# Side-chain recognition between a nanobody and a SixA family phosphatase

The target is a SixA phosphatase family protein from Microbacterium, or possibly one domain of it: MIRLTIARHAKSDWSDGALSDHDRPLNRRGERDAPLMAARLTEADVHPAVLLSSTAVRALTTARVFGDALGLPVDARQDLYGASADELLSAATSSGADDVMIVAHDPGMTDLAGRLSRGRIDRMPTCAIATFAWETDDWTLVDAIEPASWDHLTPR

The starting binder is a nanobody of 121 residues: QVQLVESGGGLVQAGGSLRLSCAASGFTISRALVHWYRQAPGKEREWVAAIIPKTGSPHYADSVKGRFTISRDNAKNTVYLQMNSLKPEDTAVYYCNVIRFLSPTDYYEYWGQGTQVTVSA

Modelled complex:
Amino acid sequence: MIRLTIARHAKSDWSDGALSDHDRPLNRRGERDAPLMAARLTEADVHPAVLLSSTAVRALTTARVFGDALGLPVDARQDLYGASADELLSAATSSGADDVMIVAHDPGMTDLAGRLSRGRIDRMPTCAIATFAWETDDWTLVDAIEPASWDHLTPR
Amino acid sequence: QVQLVESGGGLVQAGGSLRLSCAASGFTISRALVHWYRQAPGKEREWVAAIIPKTGSPHYADSVKGRFTISRDNAKNTVYLQMNSLKPEDTAVYYCNVIRFLSPTDYYEYWGQGTQVTVSA
């Protein structure tokens, strides 16, 4: 069985105009939402083998909260910064694991969630988490077949 | 019936330490998400720290990181906030906030009454 958990980073702070986009931190809401959503992952029995994240500060900060809750190190990847839906899925398939979590950005996150849910997920708001499971061991099939189950958790 | 009892506040000199307690009854605190918040007079309530259910993973706001430690004693059903190297800007009413999960999507939220921390220069 293959599982993919995808999460959009928690809400960022735009108040410091001197920071690059990559270096923008979480705002106060994002700091609250990340532990809340980490707790909901543990309530849902989400147990990935690998946790990948974009290198962007907002994504990596969110992923570290999730990793601490799940007992996993975060594998920070620059190629996940601004990654498309195809690039996100490619990162999962090349990870070497059958149960993968990725923390990254829109629009790639919303696009991938919509694709894998067959249009049932309209949007991935900040800190939203979508989990998909397929009755296969072949990553190349996950985009082609409907998942056996899926779930969508949002902070609101 | 659920109750949260906060204690440990008081007056302390800058550079001093206090330990706040949030003792829970009516539910198992290790299964809950516990936050500490604080509110200074005339300011918005500010998130300070959290401890994750089960694993007990601690998380902190940048303003307190390295000085404050959140912890949990499951036998006493109590969460603590150890506050070291206190500064006058840490002066506030400190609140325990508890999220008690029924399912991944359903939870109750509880607030304590607050405990005053005053840090003199």
């Amino acid at each position: 069985m293959i599982r993919l958990t995808i999460a959009r980073h928690a809400k960022s702070d735009w108040s410091d105009g001197a920071l690059s986009d990559h270096d923008r931190p979480l705002n106060r809401r994002g700091e609250r939402d990340a532990p809340l959503m980490a707790a909901r992952l543990t309530e849902a029995d989400v147990h990935p083998a690998v946790l990948l994240s974009s290198t962007a500060v907002r994504a990596l900060t969110t992923a570290r909260v999730f990793g601490d809750a799940l007992g996993l190190p975060v594998d920070a990847r620059q190629d996940l910064y601004g990654a498309s839906a195809d690039e996100l899925l490619s990162a999962a398939t090349s990870s070497g694991a059958d149960d993968v979590m990725i923390v990254a950005h829109d629009p790639g996150m919303t696009d991938l969630a919509g694709r894998l849910s067959r249009g049932r997920i309209d949007r991935m708001p900040t800190c939203a988490i979508a989990t998909f499971a397929w009755e296969t061991d072949d990553w190349t099939l996950v985009d082609a077949i409907e998942p056996a189950s899926w779930d969508h958790l949002t902070p609101r | 019936q659920v109750q949260l009892v906060e204690s440990g506040g008081g007056l302390v000199q800058a550079g001093g330490s206090l330990r706040l307690s949030c003792a829970a009854s009516g539910f198992t605190i290790s299964r809950a998400l516990v936050h500490w918040y604080r509110q200074a007079p005339g300011k918005e309530r500010e998130w300070v720290a959290a401890i994750i259910p089960k694993t007990g993973s601690p998380h902190y706001a940048d303003s307190v990181k390295g000085r404050f430690t959140i912890s949990r004693d499951n036998a006493k059903n109590t969460v603590y906030l150890q506050m070291n190297s206190l500064k006058p800007e840490d002066t506030a009413v400190y609140y325990c906030n508890v999220i008690r999960f029924l399912s991944p999507t359903d939870y109750y939220e509880y607030w304590g009454q607050g405990t005053q921390v005053t840090v003199s220069a």

The site is mostly helical. The target's stretch from Arg28 to Ala44 offers nonpolar Pro35, Leu36 and Ala39 between charged residues such as Glu31, Arg40 and Glu43, and a second patch includes Val65, Asp68 and Ala69. The nanobody meets this surface with its framework and its binding loops, CDR1, CDR2 and CDR3.

All structures and outcomes here come from computation, and no affinity has been measured. Each trial edits the parent, the best binder so far, with residues numbered sequentially along each chain.

## 1. Leu33 to Phe and Phe101 to Tyr

Relative to the parent, Leu33 to Phe with Phe101 to Tyr makes the predicted interaction much weaker. In the parent, CDR1's Leu33 rests on the target's Leu36 and Ala39, while CDR3's Phe101 covers the target's Ala39, Arg40 and Glu43. The variant cannot be placed reliably. Both edits add bulk near Ala39, so crowding is plausible, though either could be responsible.

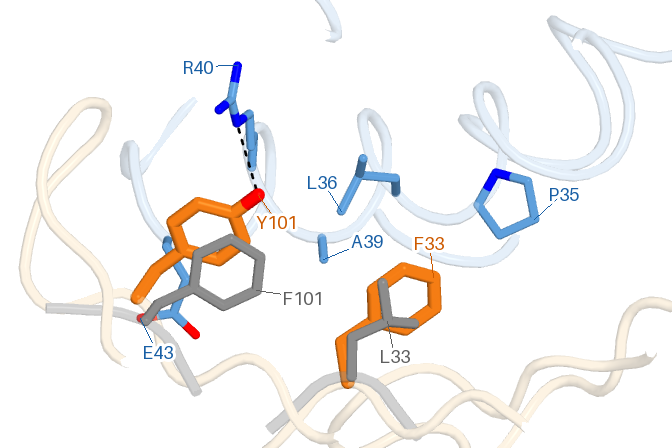
Leu33 to Phe and Phe101 to Tyr near the target's Leu36, Ala39, Arg40 and Glu43, with old side chains gray, new ones orange and target residues blue. These views use one predicted model apiece and draw its polar contacts as dashes; some don't hold up in repeat predictions, and the text doesn't count them.

## 2. Ser57 to Thr and Phe101 to Tyr

Predicted binding with Ser57 to Thr and Phe101 to Tyr worsens sharply. CDR2's Ser57 originally touches the target's Asp68, but the variant has no dependable binding mode. Tyr101 is common to both losses, which casts suspicion on its hydroxyl without isolating it.

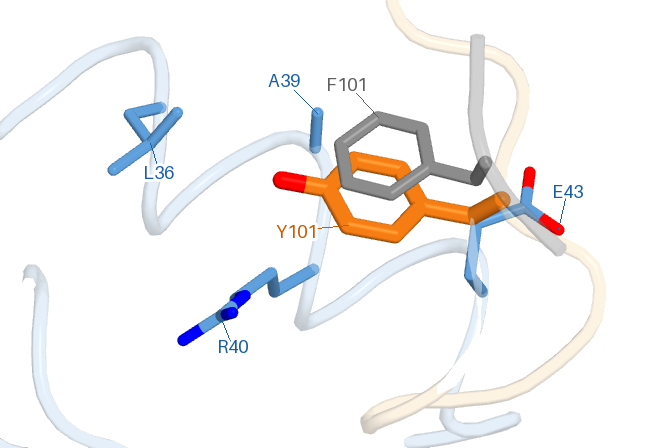
Phe101 to Tyr beside the target's Leu36, Ala39, Arg40 and Glu43.

## 3. Phe101 to Trp

Computed affinity after Phe101 to Trp is greatly reduced. This edit alone leaves the model unsure where the nanobody sits. The larger indole may not fit where the phenyl ring lies against the target's Ala39, Arg40 and Glu43.

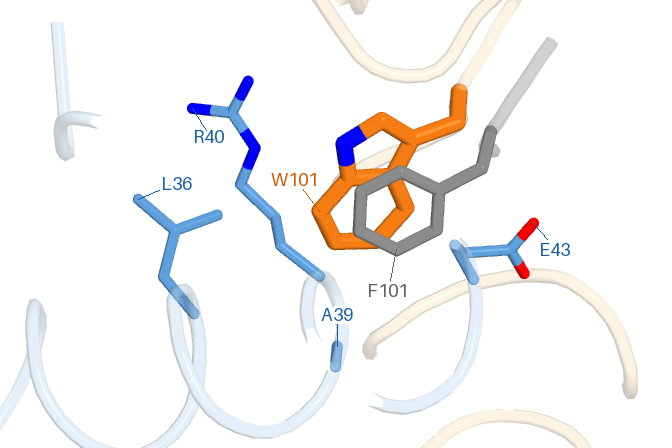
Phe101 to Trp with the target's Leu36, Ala39, Arg40 and Glu43.

## 4. Leu33 to Val

According to the structural model, Leu33 to Val greatly decreases binding. No convincing complex emerges. Valine is still hydrophobic but is a carbon shorter, and may fail to reach the target's Leu36 and Ala39.

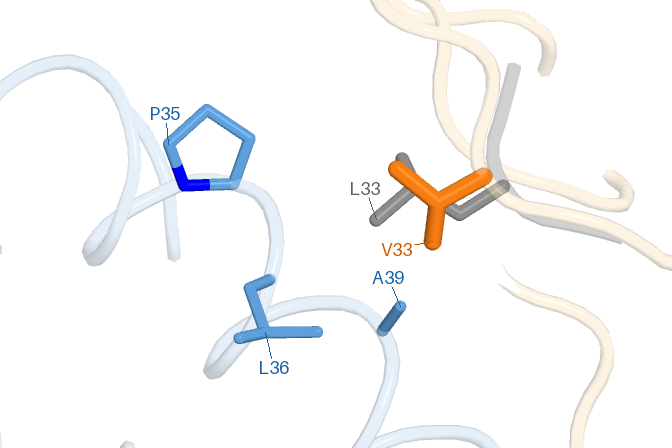
Leu33 to Val facing the target's Pro35, Leu36 and Ala39.

## 5. Lys54 to Tyr and Pro104 to Phe

Lys54 to Tyr with Pro104 to Phe makes predicted binding far weaker. CDR2's Lys54 only grazes the target's Thr42 and Glu43. CDR3's Pro104 is more engaged, lying against the target's Glu43 and Ala44 with a backbone hydrogen bond to Arg40. The variant's placement is uncertain, and losing proline's hold on the loop is one possible cause.

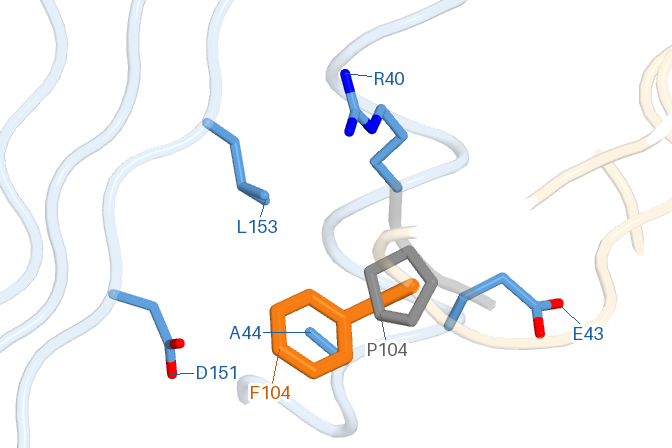
Pro104 to Phe near the target's Arg40, Glu43, Ala44, Asp151 and Leu153.

## 6. Ile52 to Glu and Pro104 to Gly

For Ile52 to Glu with Pro104 to Gly, the model reports severely impaired binding. It finds no trustworthy arrangement. Glutamate puts a charge where CDR2's Ile52 meets the target's nonpolar Pro35, and glycine probably loosens CDR3. Either could be costly.

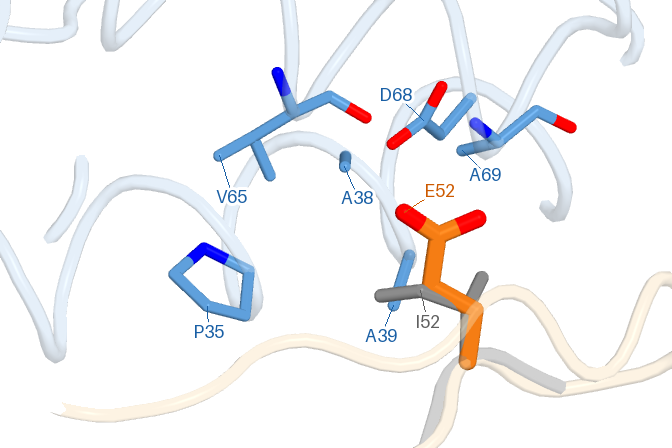
Ile52 to Glu, with the variant laid onto the parent's pose, near the target's Pro35, Ala38, Ala39, Val65, Asp68 and Ala69.

## 7. Arg31 to Ser

Relative to the parent, Arg31 to Ser leaves the predicted interaction about as strong. Neither side chain at this CDR1 position keeps a steady contact with the target, which probably explains the indifference. The starting design remains the parent.

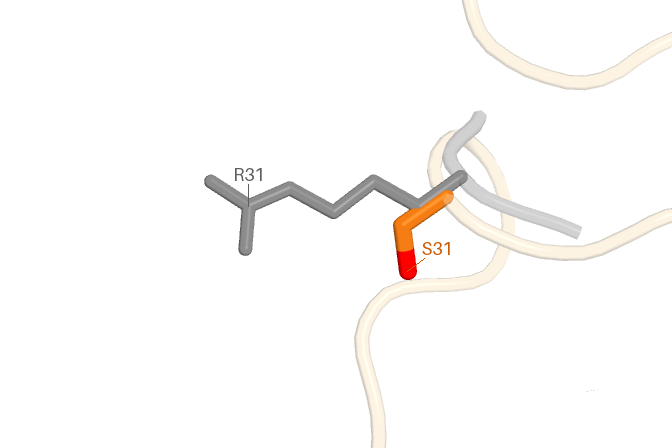
Arg31 to Ser, with no target residue close enough to draw.

## 8. Thr55 to Ile and Pro104 to Glu

Modelled binding with Thr55 to Ile and Pro104 to Glu deteriorates greatly. CDR2's Thr55 only brushes the target's Asp68 and Ala69, and the variant cannot be docked with confidence. Glu104 would remove the proline and bring negative charge near the target's Glu43, but the effects of the edits cannot be separated.

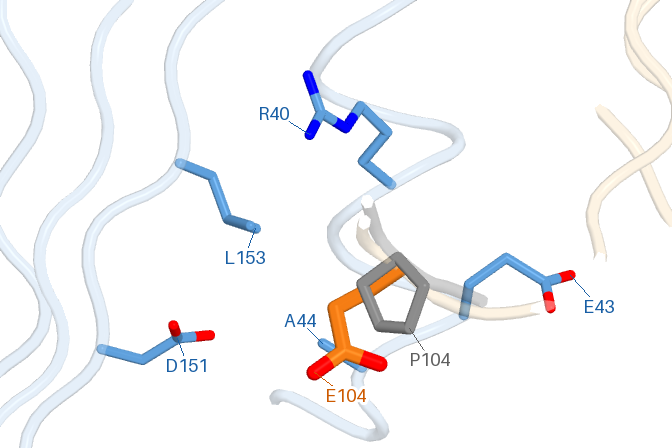
Pro104 to Glu near the target's Arg40, Glu43, Ala44, Asp151 and Leu153.

## 9. Leu33 to Ile and Pro53 to Ile

Predicted affinity after Leu33 to Ile and Pro53 to Ile is greatly improved. Ile33 retains the target's Leu36 and Ala39 and adds Pro35. In CDR2, Ile53 has no lasting contact, whereas Pro53 touches the target's Ala39.

The wider interface shifts too. The binder's Arg31 gains a salt bridge to the target's Glu43, and framework Trp47 gains a backbone hydrogen bond to the target's Arg28. The binder's Ile52 moves from the target's Pro35 to Ala38, while its Ala50 leaves Pro35 and its Ser57 eases away from Asp68. Isoleucine's branching may suit the helix, or removing proline may let CDR2 resettle. Both edits enter the new parent.

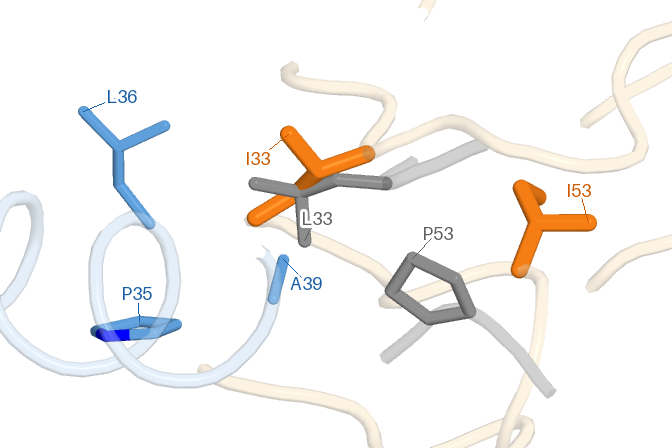
Leu33 to Ile and Pro53 to Ile with the target's Pro35, Leu36 and Ala39.

## 10. Thr55 to Phe and Phe101 to Gly

In the structural model, Thr55 to Phe with Phe101 to Gly greatly decreases binding. The complex is no longer well defined. Glycine removes the whole ring that covers the target's Ala39, Arg40 and Glu43, and Phe55 may also be too bulky beside the target's Ala69.

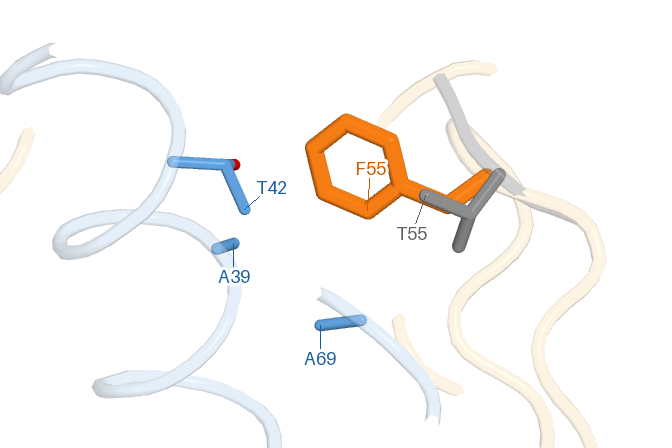
Thr55 to Phe near the target's Ala39, Thr42 and Ala69.

## 11. Lys54 to Arg

Lys54 to Arg makes little difference to predicted binding. Arginine keeps lysine's hydrogen bond to the backbone of the target's Thr42 and adds a salt bridge to the target's Asp45. The cost of stripping water from the charges may cancel the gain. The parent keeps Lys54.

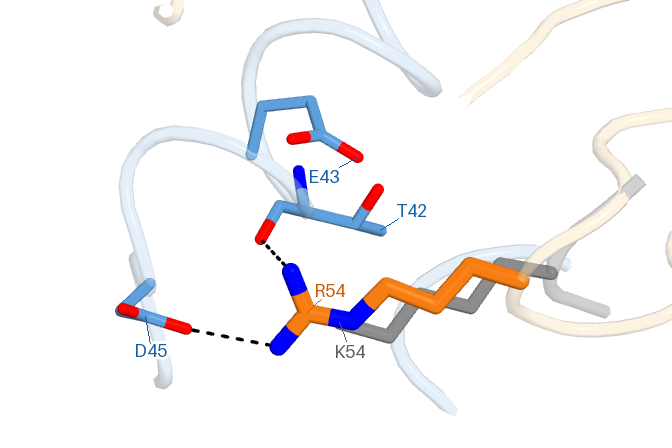
Lys54 to Arg beside the target's Thr42, Glu43 and Asp45.

## 12. Tyr107 to Trp

For Tyr107 to Trp, the model reports improved binding. The CDR3 tyrosine has no steady partner, but tryptophan lies against the target's Arg40. A broad indole suits arginine's aliphatic stem and flat, charged tip, which may explain the gain. Trp107 is carried forward.

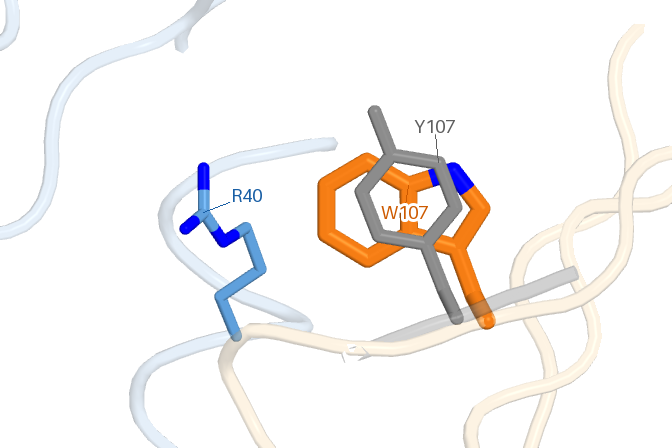
Tyr107 to Trp beside the target's Arg40.

## 13. Arg31 to His and Ser57 to Trp

Relative to the parent, Arg31 to His with Ser57 to Trp makes the predicted interaction much weaker. His31 still touches the target's Glu43, but a hydrogen bond replaces the salt bridge. Trp57 presses against the target's Asp68 and Ala69, which serine only skims, and the binder's Lys54 gains a salt bridge to the target's Asp45.

Meanwhile, framework residues Trp47, Ala61 and Ser63 lose their contacts with the target's Arg28. The nanobody may have tilted, though neither edit can be singled out.

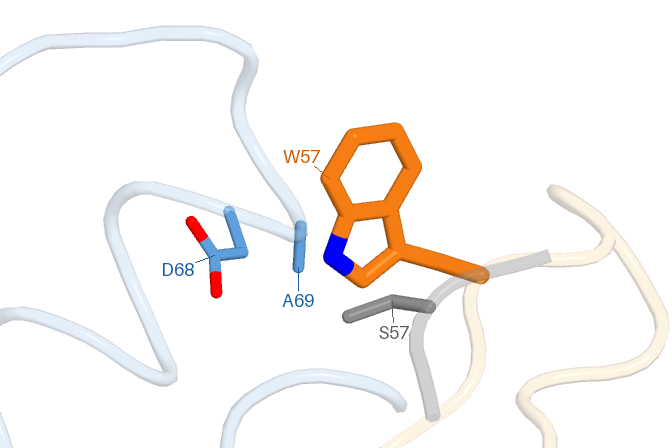
Ser57 to Trp beside the target's Asp68 and Ala69.

## 14. Ser103 to Pro and Pro104 to Ser

Computed binding with Ser103 to Pro and Pro104 to Ser worsens greatly. Moving the proline one place leaves neither position in steady contact. Ser103's slight touch on the target's Glu43 disappears, along with Pro104's hold on Arg40, Glu43 and Ala44, and the same framework contacts with Arg28 are lost again.

The binder's Tyr37 gains a hydrogen bond to the target's Arg32, and its Lys54 gains contacts with Thr42 and Asp45, without making up the loss. The proline's exact place in the loop appears to matter.

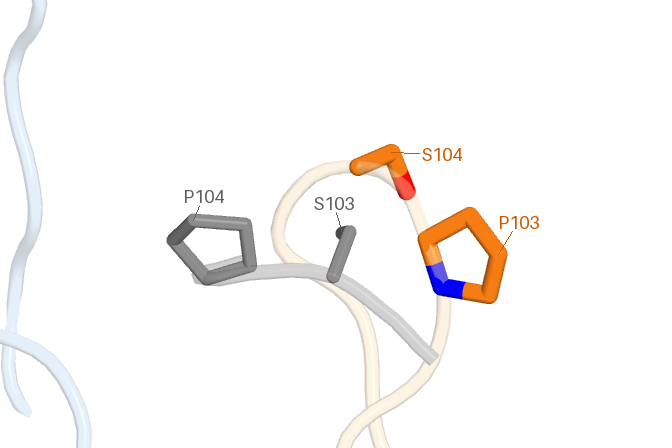
Ser103 to Pro and Pro104 to Ser, with the old binder laid onto the new pose and no target residue close enough to draw.

## 15. Trp107 to Glu

Expected affinity after Trp107 to Glu is sharply reduced. Glutamate forms a salt bridge with the target's Arg40, but the indole's packing is gone, as is the backbone hydrogen bond from the binder's Pro104 to that arginine. Broad ring contact seems to serve better here than an opposite charge.

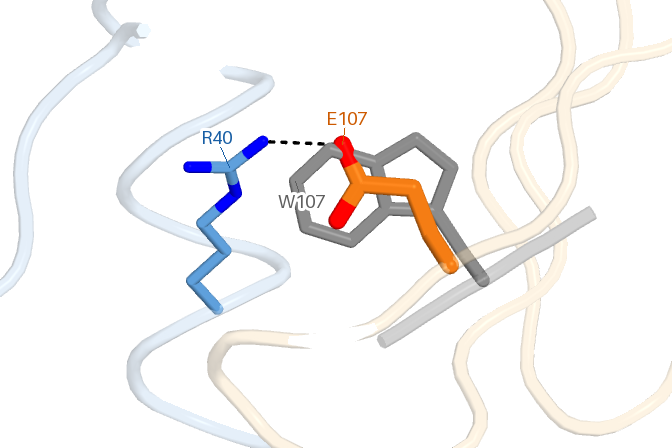
Trp107 to Glu beside the target's Arg40.

## 16. Phe101 to Leu

According to the structural model, Phe101 to Leu greatly decreases binding. Leucine still touches the target's Ala39, Arg40 and Glu43, so the contacts alone do not explain the drop. Together with the earlier replacements, it suggests a need for the particular size and flatness of a phenyl ring.

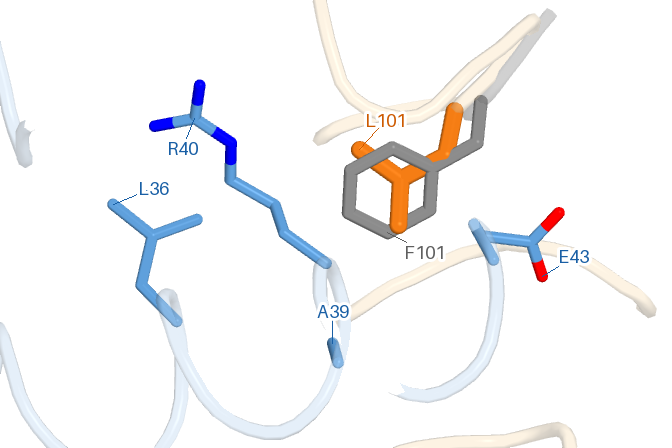
Phe101 to Leu with the target's Leu36, Ala39, Arg40 and Glu43.

## 17. Ala50 to Gly and Ser57 to Asp

Ala50 to Gly with Ser57 to Asp makes predicted binding far weaker. In the parent, Ala50 has no stable contact and Ser57 just brushes the target's Asp68 and Ala69, yet the variant cannot be positioned reliably. Asp57 might repel the target's Asp68, or glycine might destabilize the base of CDR2.

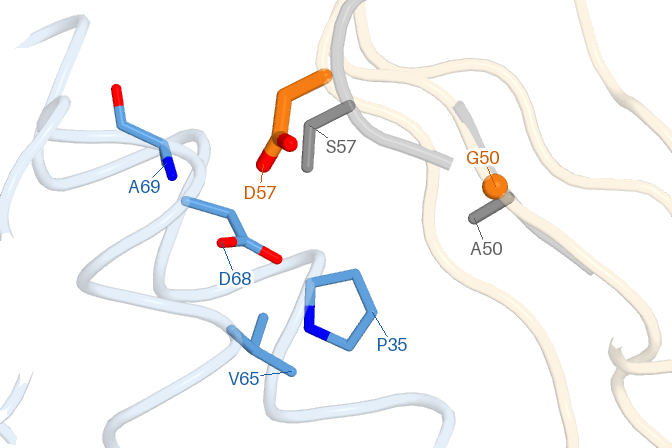
Ala50 to Gly and Ser57 to Asp near the target's Pro35, Val65, Asp68 and Ala69.

## 18. Thr55 to Val and Thr105 to Ser

For Thr55 to Val with Thr105 to Ser, the model reports improved binding. Val55 rests on the target's Ala69, as threonine does in this parent, and CDR3's Ser105 keeps a glancing contact with the target's Arg40 and Leu153. The partners are unchanged and do not reveal which edit helps. Valine swaps a hydroxyl for a methyl at similar size, which may suit the alanine. Both edits are kept.

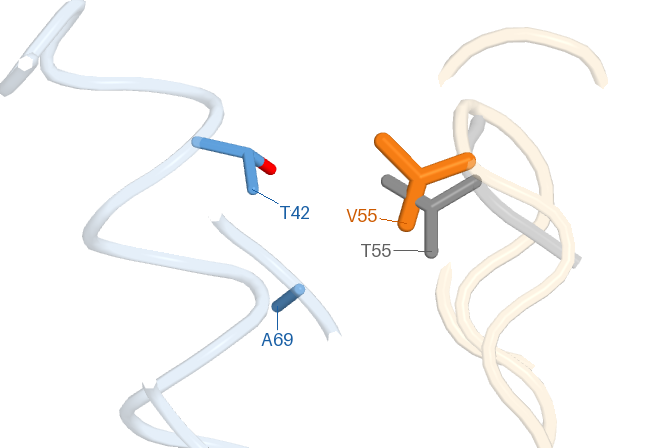
Thr55 to Val near the target's Thr42 and Ala69.

## What the target asks of a binder

The best design carries Leu33 to Ile, Pro53 to Ile, Thr55 to Val, Thr105 to Ser and Tyr107 to Trp. It is predicted to bind far better than the starting nanobody, with a confidently modelled interface.

Its sequence is: QVQLVESGGGLVQAGGSLRLSCAASGFTISRAIVHWYRQAPGKEREWVAAIIIKVGSPHYADSVKGRFTISRDNAKNTVYLQMNSLKPEDTAVYYCNVIRFLSPSDWYEYWGQGTQVTVSA

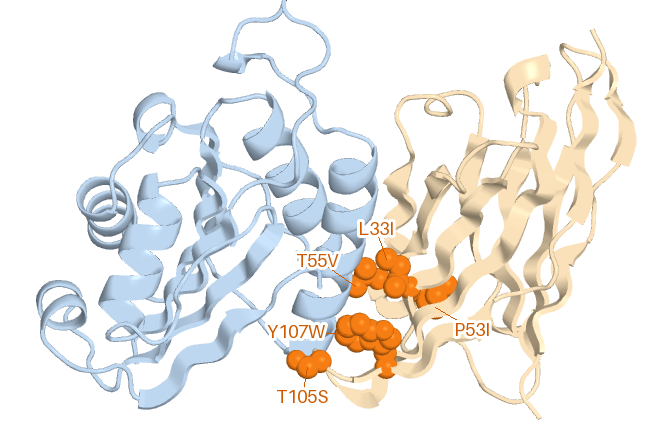
The final complex, with the target pale blue, the binder pale orange and side chains that differ from the start as orange spheres.

The predictions favor close-fitting nonpolar side chains along the target's helix from Pro35 to Ala44. The binder's Ile33, introduced together with Ile53, covers the target's Pro35, Leu36 and Ala39, and its Ile52 meets Ala38 and Ala39. In CDR3, Phe101, Pro104 and Trp107 gather around the target's Arg40. Position 101 prefers phenylalanine to either tryptophan or leucine, and position 107 prefers a large aromatic ring. Every variant lacking Pro104 fares much worse, although each carries a second edit.

Around this core, the favored design places Val55 on the target's Ala69 and His59 on its Pro35 and Val65. Framework Trp47 lies over the target's Glu31, Arg32 and Pro35. The binder's Arg31 and Glu46 form salt bridges with the target's Glu43 and Arg28, respectively, and its Lys54 hydrogen-bonds to the backbone of the target's Thr42.

The predictions argue against shortening position 33 to valine, replacing Phe101, moving Pro104 or loosening the framework's contact with the target's Arg28. They also discourage adding salt bridges for their own sake: a new one at position 54 brings no clear gain, and one that replaces the ring at position 107 comes with a large predicted loss.